Q: The target is the sigma subunit of a fungal AP complex: MIHAVIIFNTSGVPRLTKFYTPIHRSSQALVRRIYSLISTRTGGLCNFLDAPELEDFLGQKDEGEKLRVVYRSYATLHFVFVVDSAESELGILDLIQACY

The starting binder is a nanobody, numbered sequentially along its chain: QVQLVESGGGLVQPRGSLRLSCAASGFTGPILLTSWYRQAPGKEREMVSTILASGSLKNYSDSVKGRFTISRDNAKNTVYLHMNSLKPEDTAVYYCNALGISEDPWGQGTQVTVSS

This is the structural model for those sequences.
Amino acid sequence: MIHAVIIFNTSGVPRLTKFYTPIHRSSQALVRRIYSLISTRTGGLCNFLDAPELEDFLGQKDEGEKLRVVYRSYATLHFVFVVDSAESELGILDLIQACY
Amino acid sequence: QVQLVESGGGLVQPRGSLRLSCAASGFTGPILLTSWYRQAPGKEREMVSTILASGSLKNYSDSVKGRFTISRDNAKNTVYLHMNSLKPEDTAVYYCNALGISEDPWGQGTQVTVSS
């Protein structure tokens, strides 16, 4: 399931924010949390990560349906998808590649 | 100019089927995902289904799971909603919405009526 699509600049200013499931807390707080997750990752790390700390915003998931952040940084933008499925993260990364 | 055009609505009997189409044109960049929403009289617009442009990830609301299928024809830049086992509760105006890089326009809607 897709929960959110977010596009930031490199300073964490959102250019686009779209939610597809109910959010339990402030959307601004969620966006700031996602930016801090991505901005602290060094080059060479995977373009996706488990993100259990987002459950405070989006609700807890079953063991097999963990929240994940799939992202790609390109030029001055971060393209971010928040999903709760084991479905192909590579398909999301390919989609981000096609945007550029 | 950016445009979404829905089609395929109509009058159908309970347990019948329909296929809705959402044709996109005029986008200056790629479409990231496309969603179907519906709005019954006196109710709020609700999400029905969403599909990524790649087709690899799909959302369905609980009220339509197992009855509706979303699909995409990349060659035609068109998204379909296949509606089966229709119920009177599915009666609504169905809208598509496409999320691009800097735009998320809505279509004008197509009426679906399931006779009771």

Where do they meet?

A: The site combines the target's helical Ile92, Leu95 and Cys99, strand residues including Val5, Arg15 and Lys18, and loop residues Met1, Ile2, Tyr20 and Glu87. All structures and binding changes here are computed, not measured. Each trial is compared with the incumbent, the best design so far.

Q: Is L52F, in CDR2, favourable for binding?

A: It is predicted to be unfavourable. Leu52 rests against the target's Ile2 and Leu95, whereas Phe52 yields no reliable pose. The ring may be too bulky there.

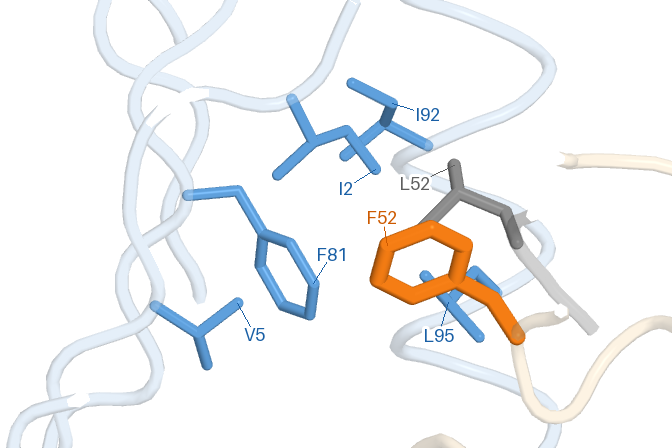
L52F (old side chain gray, new orange) near the target's Ile2 and Leu95 (blue). These views use one predicted model apiece and draw its polar contacts as dashes; only those that persist from model to model count as bonds in the text.

Q: Does L33I+S102Y improve the fit?

A: Yes, predicted binding improves, and both mutations are kept. In CDR1, Leu33 touches the target's Tyr20; Ile33 also reaches Ile2 and Phe81. In CDR3, Ser102 has no steady partner, while Tyr102 grazes the target's Arg15. Either could contribute.

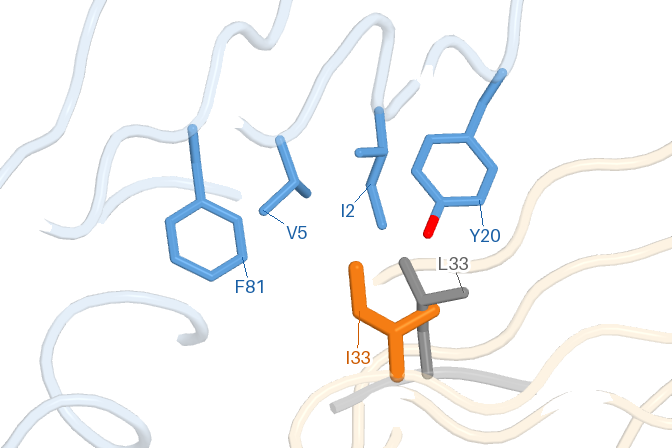
L33I beside the target's Ile2, Tyr20 and Phe81.

Q: How does S54T change binding?

A: It boosts predicted binding and is carried forward. Ser54 in CDR2 only brushes the target's Gly91, whereas Thr54 lies against Leu95. The added methyl probably suits that nonpolar surface, although Ile33 loses the target's Phe81 and Asn59 loses Ile2.

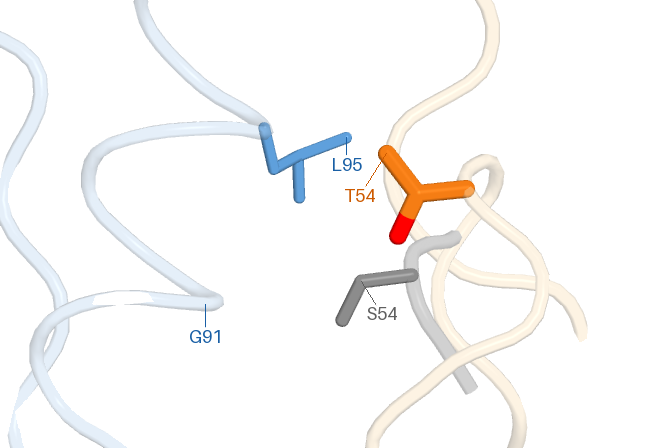
S54T with the target's Gly91 and Leu95.

Q: After N59H, does the nanobody attach better?

A: No, it is modelled to attach about as before, so the incumbent stays. His59 in CDR2 sits more fully against the target's Met1 than Asn59 does, without evident benefit.

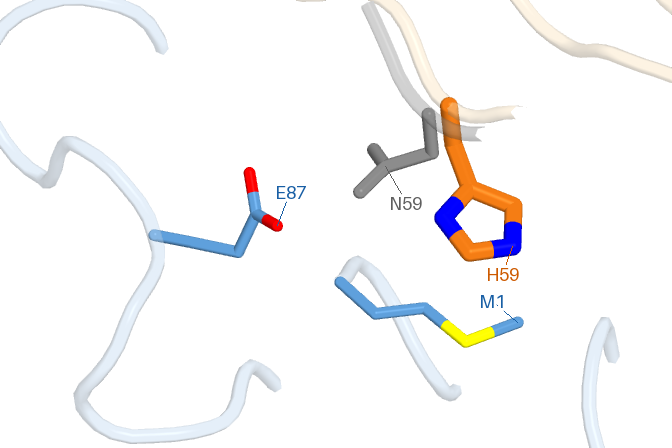
N59H near the target's Met1 and Glu87.

Q: Does I33G+S56G make a weaker binder?

A: Yes, a far weaker one in the prediction, with no dependable pose. Ile33 contacts the target's Ile2 and Tyr20, while Ser56 in CDR2 has no steady partner. Lost hydrophobic packing is a plausible cause, but two glycines could also loosen the loops.

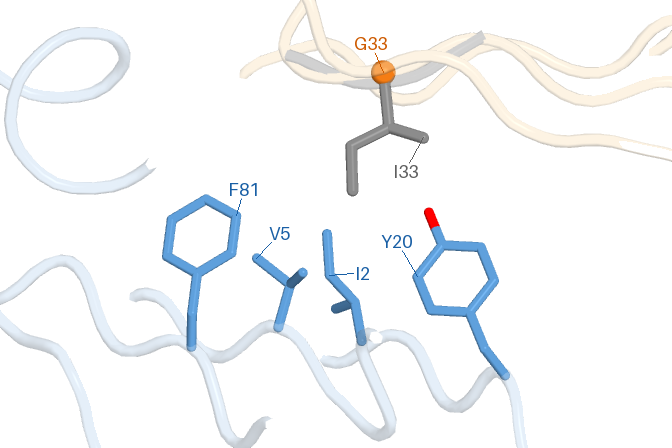
I33G, laid onto the earlier design's pose, by the target's Ile2 and Tyr20.

Q: Is L52P+L57F favourable?

A: It is computed to be unfavourable. Pro52 still touches the target's Leu95. Also in CDR2, Leu57 lies along the target's Ser88, Gly91 and Ile92, and Phe57 trades Ile92 for Glu87. Proline may strain the loop, or the ring may suit its acidic neighbour poorly.

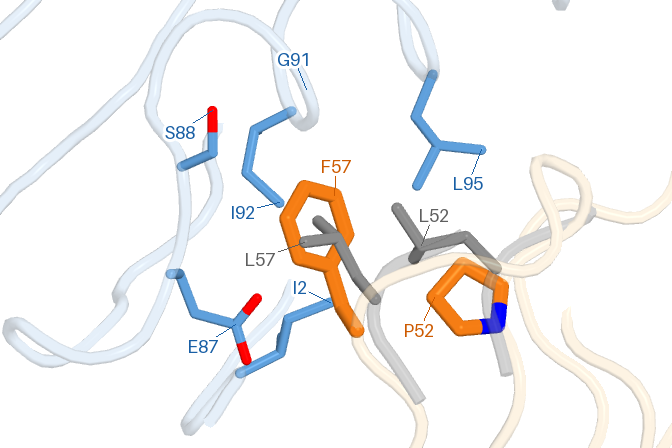
L52P+L57F with the target's Glu87, Ser88, Gly91, Ile92 and Leu95.

Q: Does Y102G improve complementarity?

A: No, predicted binding worsens. Tyr102 now leans on the target's Arg15, and glycine gives that up. The nanobody's Asp104 also loses its packing against the target's Lys18. A side chain that engages Arg15 seems useful.

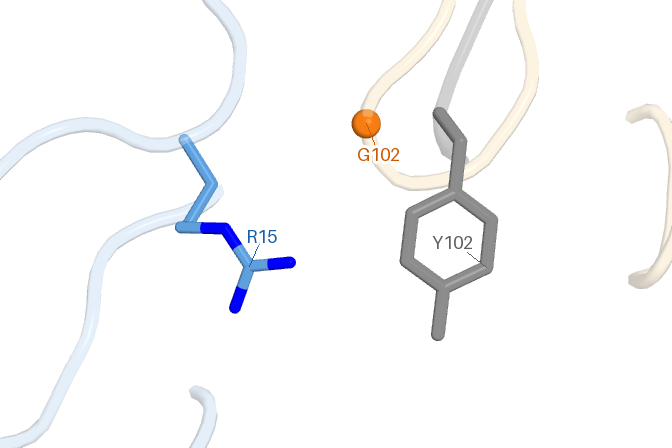
Y102G beside the target's Arg15.

Q: What does T54M+Y102D do to binding?

A: It erodes predicted binding. Asp102 forms a salt bridge with the target's Arg15, but Met54 leaves Leu95 and only skims Asp94. The nanobody's Ile33, Leu57 and Asp104 lose some packing too. This trial cannot separate the two mutations.

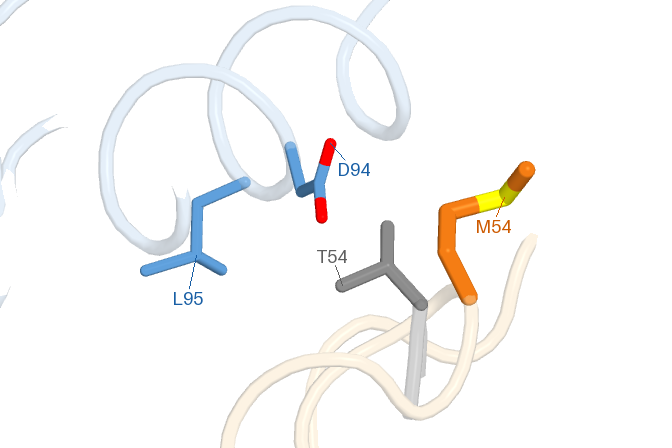
T54M near the target's Asp94 and Leu95.

Q: With L57S, does it attach better?

A: Yes, it is expected to attach better, and this becomes the incumbent. Ser57 exchanges leucine's contacts with the target's Ser88, Gly91 and Ile92 for a hydrogen bond to Glu87. A small hydroxyl apparently suits this polar edge. Elsewhere, Ile101 gains the target's Cys99 and Leu99 loses Leu16.

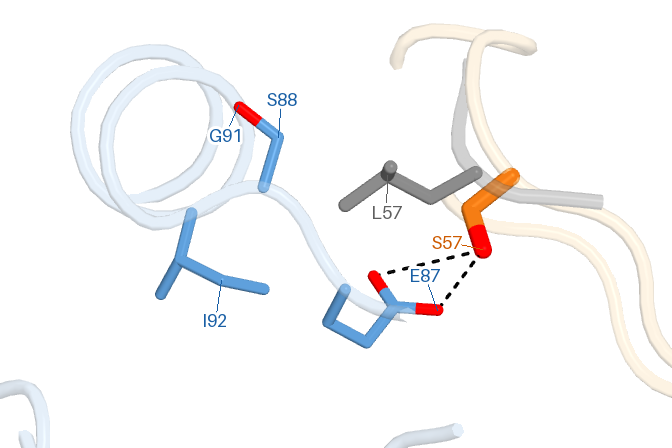
L57S with the target's Glu87, Ser88, Gly91 and Ile92.

Q: Does P30T weaken binding?

A: No, predicted binding is about unchanged, and Pro30 stays in CDR1. Thr30 keeps the contact with the target's Cys99 and adds a hydrogen bond to Ala98's backbone, which may merely replace one to water.

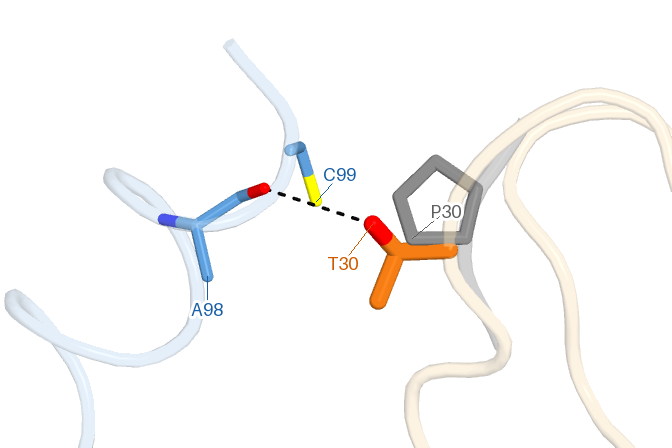
P30T beside the target's Ala98 and Cys99.

Q: Is Y102D favourable on its own?

A: It looks neutral in the model, so Tyr102 remains. A salt bridge to the target's Arg15 replaces the ring's packing and seems to serve equally well. That points to T54M as the earlier pair's liability, though the incumbent has since changed.

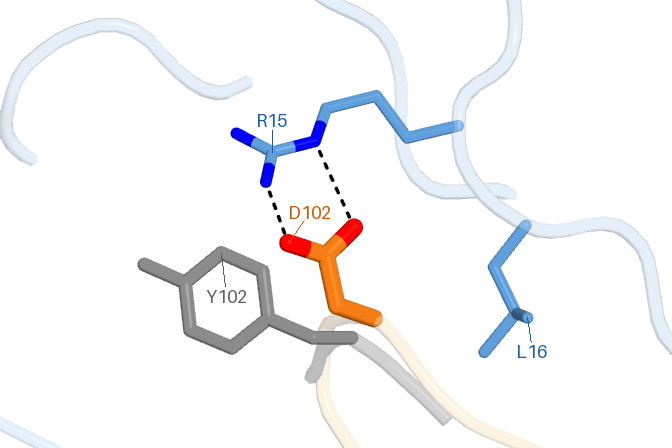
Y102D near the target's Arg15 and Leu16.

Q: Does L32Q improve the fit?

A: No, predicted binding worsens sharply. Leu32 in CDR1 nestles against the target's Leu95 and Cys99, and Gln32 keeps only Cys99. A polar amide is probably costly to bury in this hydrophobic patch.

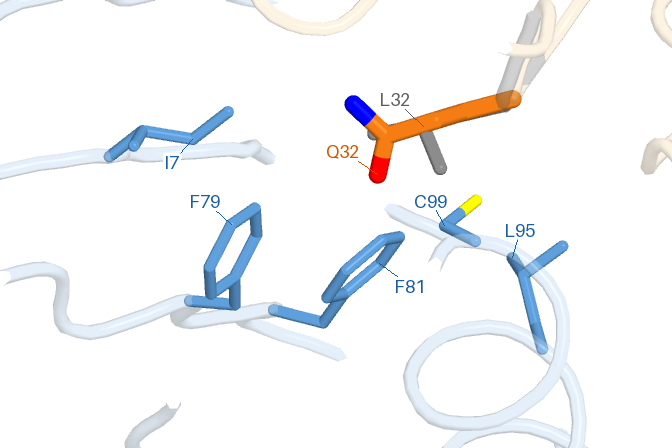
L32Q with the target's Phe79, Phe81, Leu95 and Cys99.

Q: How does S57D+D104G affect binding?

A: It erodes predicted binding severely, and no trustworthy pose emerges. Asp57 replaces the hydroxyl bonded to the target's Glu87 with a like charge, while Gly104 removes CDR3's salt bridge to the target's Lys18. Either could be responsible.

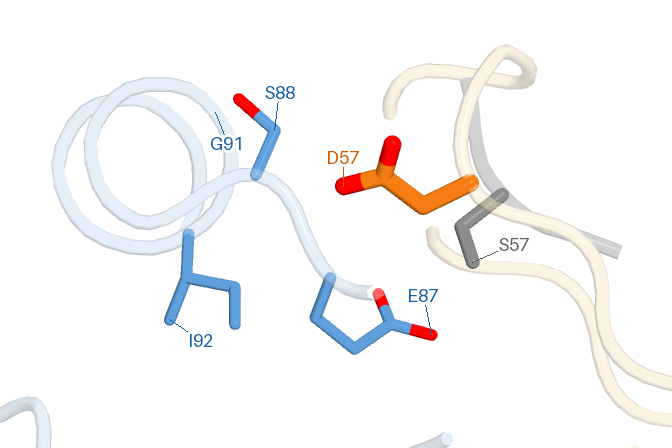
S57D near the target's Glu87 and Ser88.

Q: After L32W, does it attach better?

A: No, it is predicted to attach less well. Trp32 keeps the target's Leu95 and Cys99 and adds Val5, Ile7, Phe79 and Phe81. The extra contacts do not explain the loss; perhaps the large ring crowds the patch.

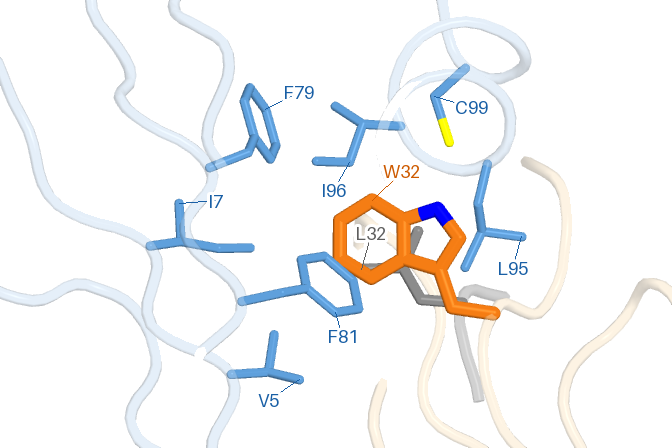
L32W among the target's Val5, Ile7, Phe79, Phe81, Leu95 and Cys99.

Q: Does S57D+D104S make a weaker binder?

A: Yes, far weaker by prediction, again with an uncertain pose. Serine, like glycine, cannot replace Asp104's charge pairing with the target's Lys18. Both pairs include Asp57, however, so repulsion from the target's Glu87 remains equally plausible.

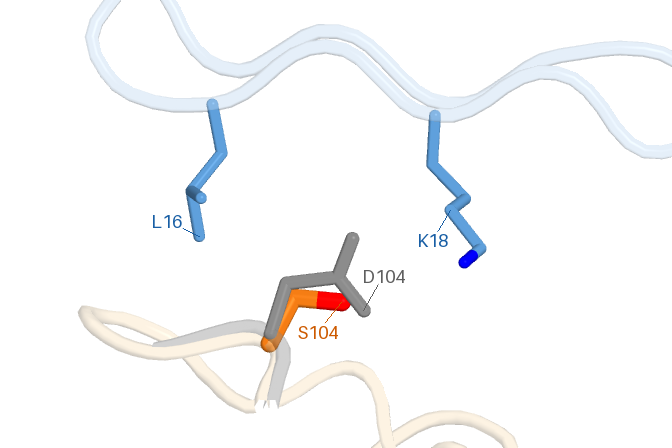
D104S, laid onto the earlier design's pose, by the target's Leu16 and Lys18.

Q: Is A53S+N59H favourable?

A: It is predicted to be favourable, and both are kept. Ser53 in CDR2 grazes the target's Leu95 as alanine does, and His59 rests on Met1 like asparagine, so the contacts leave the gain unexplained. N59H alone looks neutral on an earlier incumbent, but A53S has no separate trial.

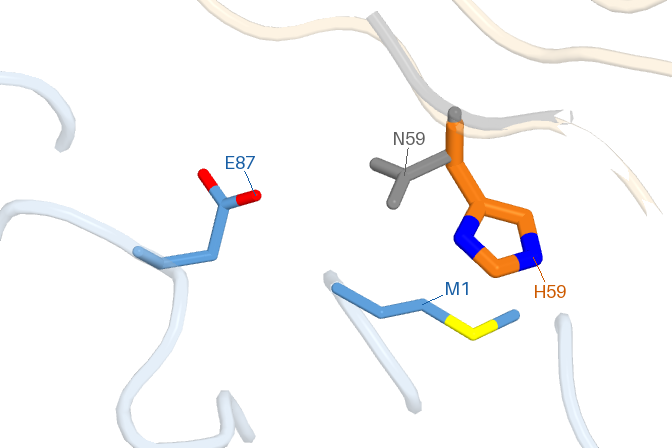
N59H beside the target's Met1 and Glu87.

Q: Does I33L improve complementarity?

A: No, modelled binding worsens. Leu33 keeps the target's Tyr20 but loses Ile2, and the nanobody's Thr50 loses Tyr20. Isoleucine's branching close to the backbone seems to fit this spot better.

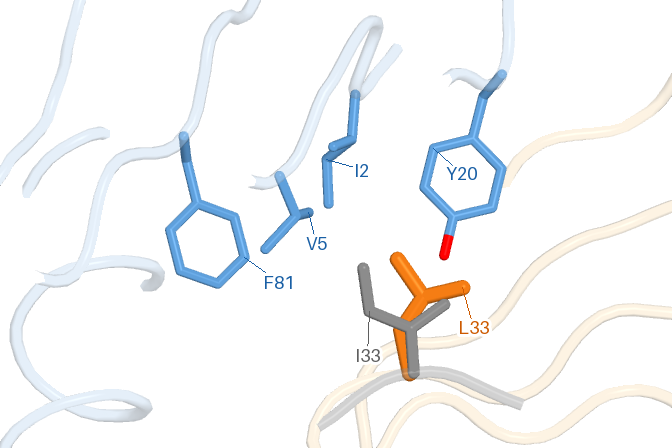
I33L with the target's Ile2 and Tyr20.

Q: Which design is best overall?

A: The one carrying L33I+A53S+S54T+L57S+N59H+S102Y. It is predicted to bind far better than the start, with moderate confidence in its interface.

Its sequence is: QVQLVESGGGLVQPRGSLRLSCAASGFTGPILITSWYRQAPGKEREMVSTILSTGSSKHYSDSVKGRFTISRDNAKNTVYLHMNSLKPEDTAVYYCNALGIYEDPWGQGTQVTVSS

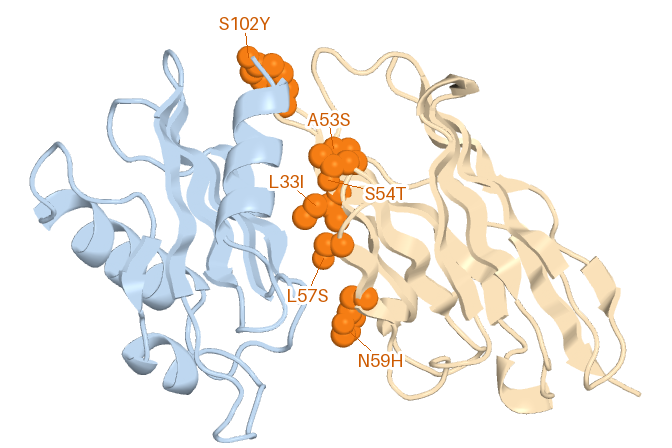
The final complex, with the target pale blue, the nanobody pale orange and side chains that differ from the start as orange spheres.

Q: What does this target want from a binder?

A: The predictions favour medium-sized aliphatic side chains at the hydrophobic centre: Leu32 and Leu52 against the target's Leu95, Ile33 against its Ile2 and Tyr20, and compact Thr54 also on Leu95.

Around that centre, they favour a small hydroxyl at binder position 57 for the target's Glu87, and tyrosine or aspartate at 102 for its Arg15. Asp104 opposite the target's Lys18 looks worth keeping, though it is never mutated alone.

They disfavour large rings at binder positions 32 and 52, glutamine at 32, leucine at 33, glycine at 102, and an acid at 57 combined with loss of Asp104. Fit appears to matter more than simply adding contacts.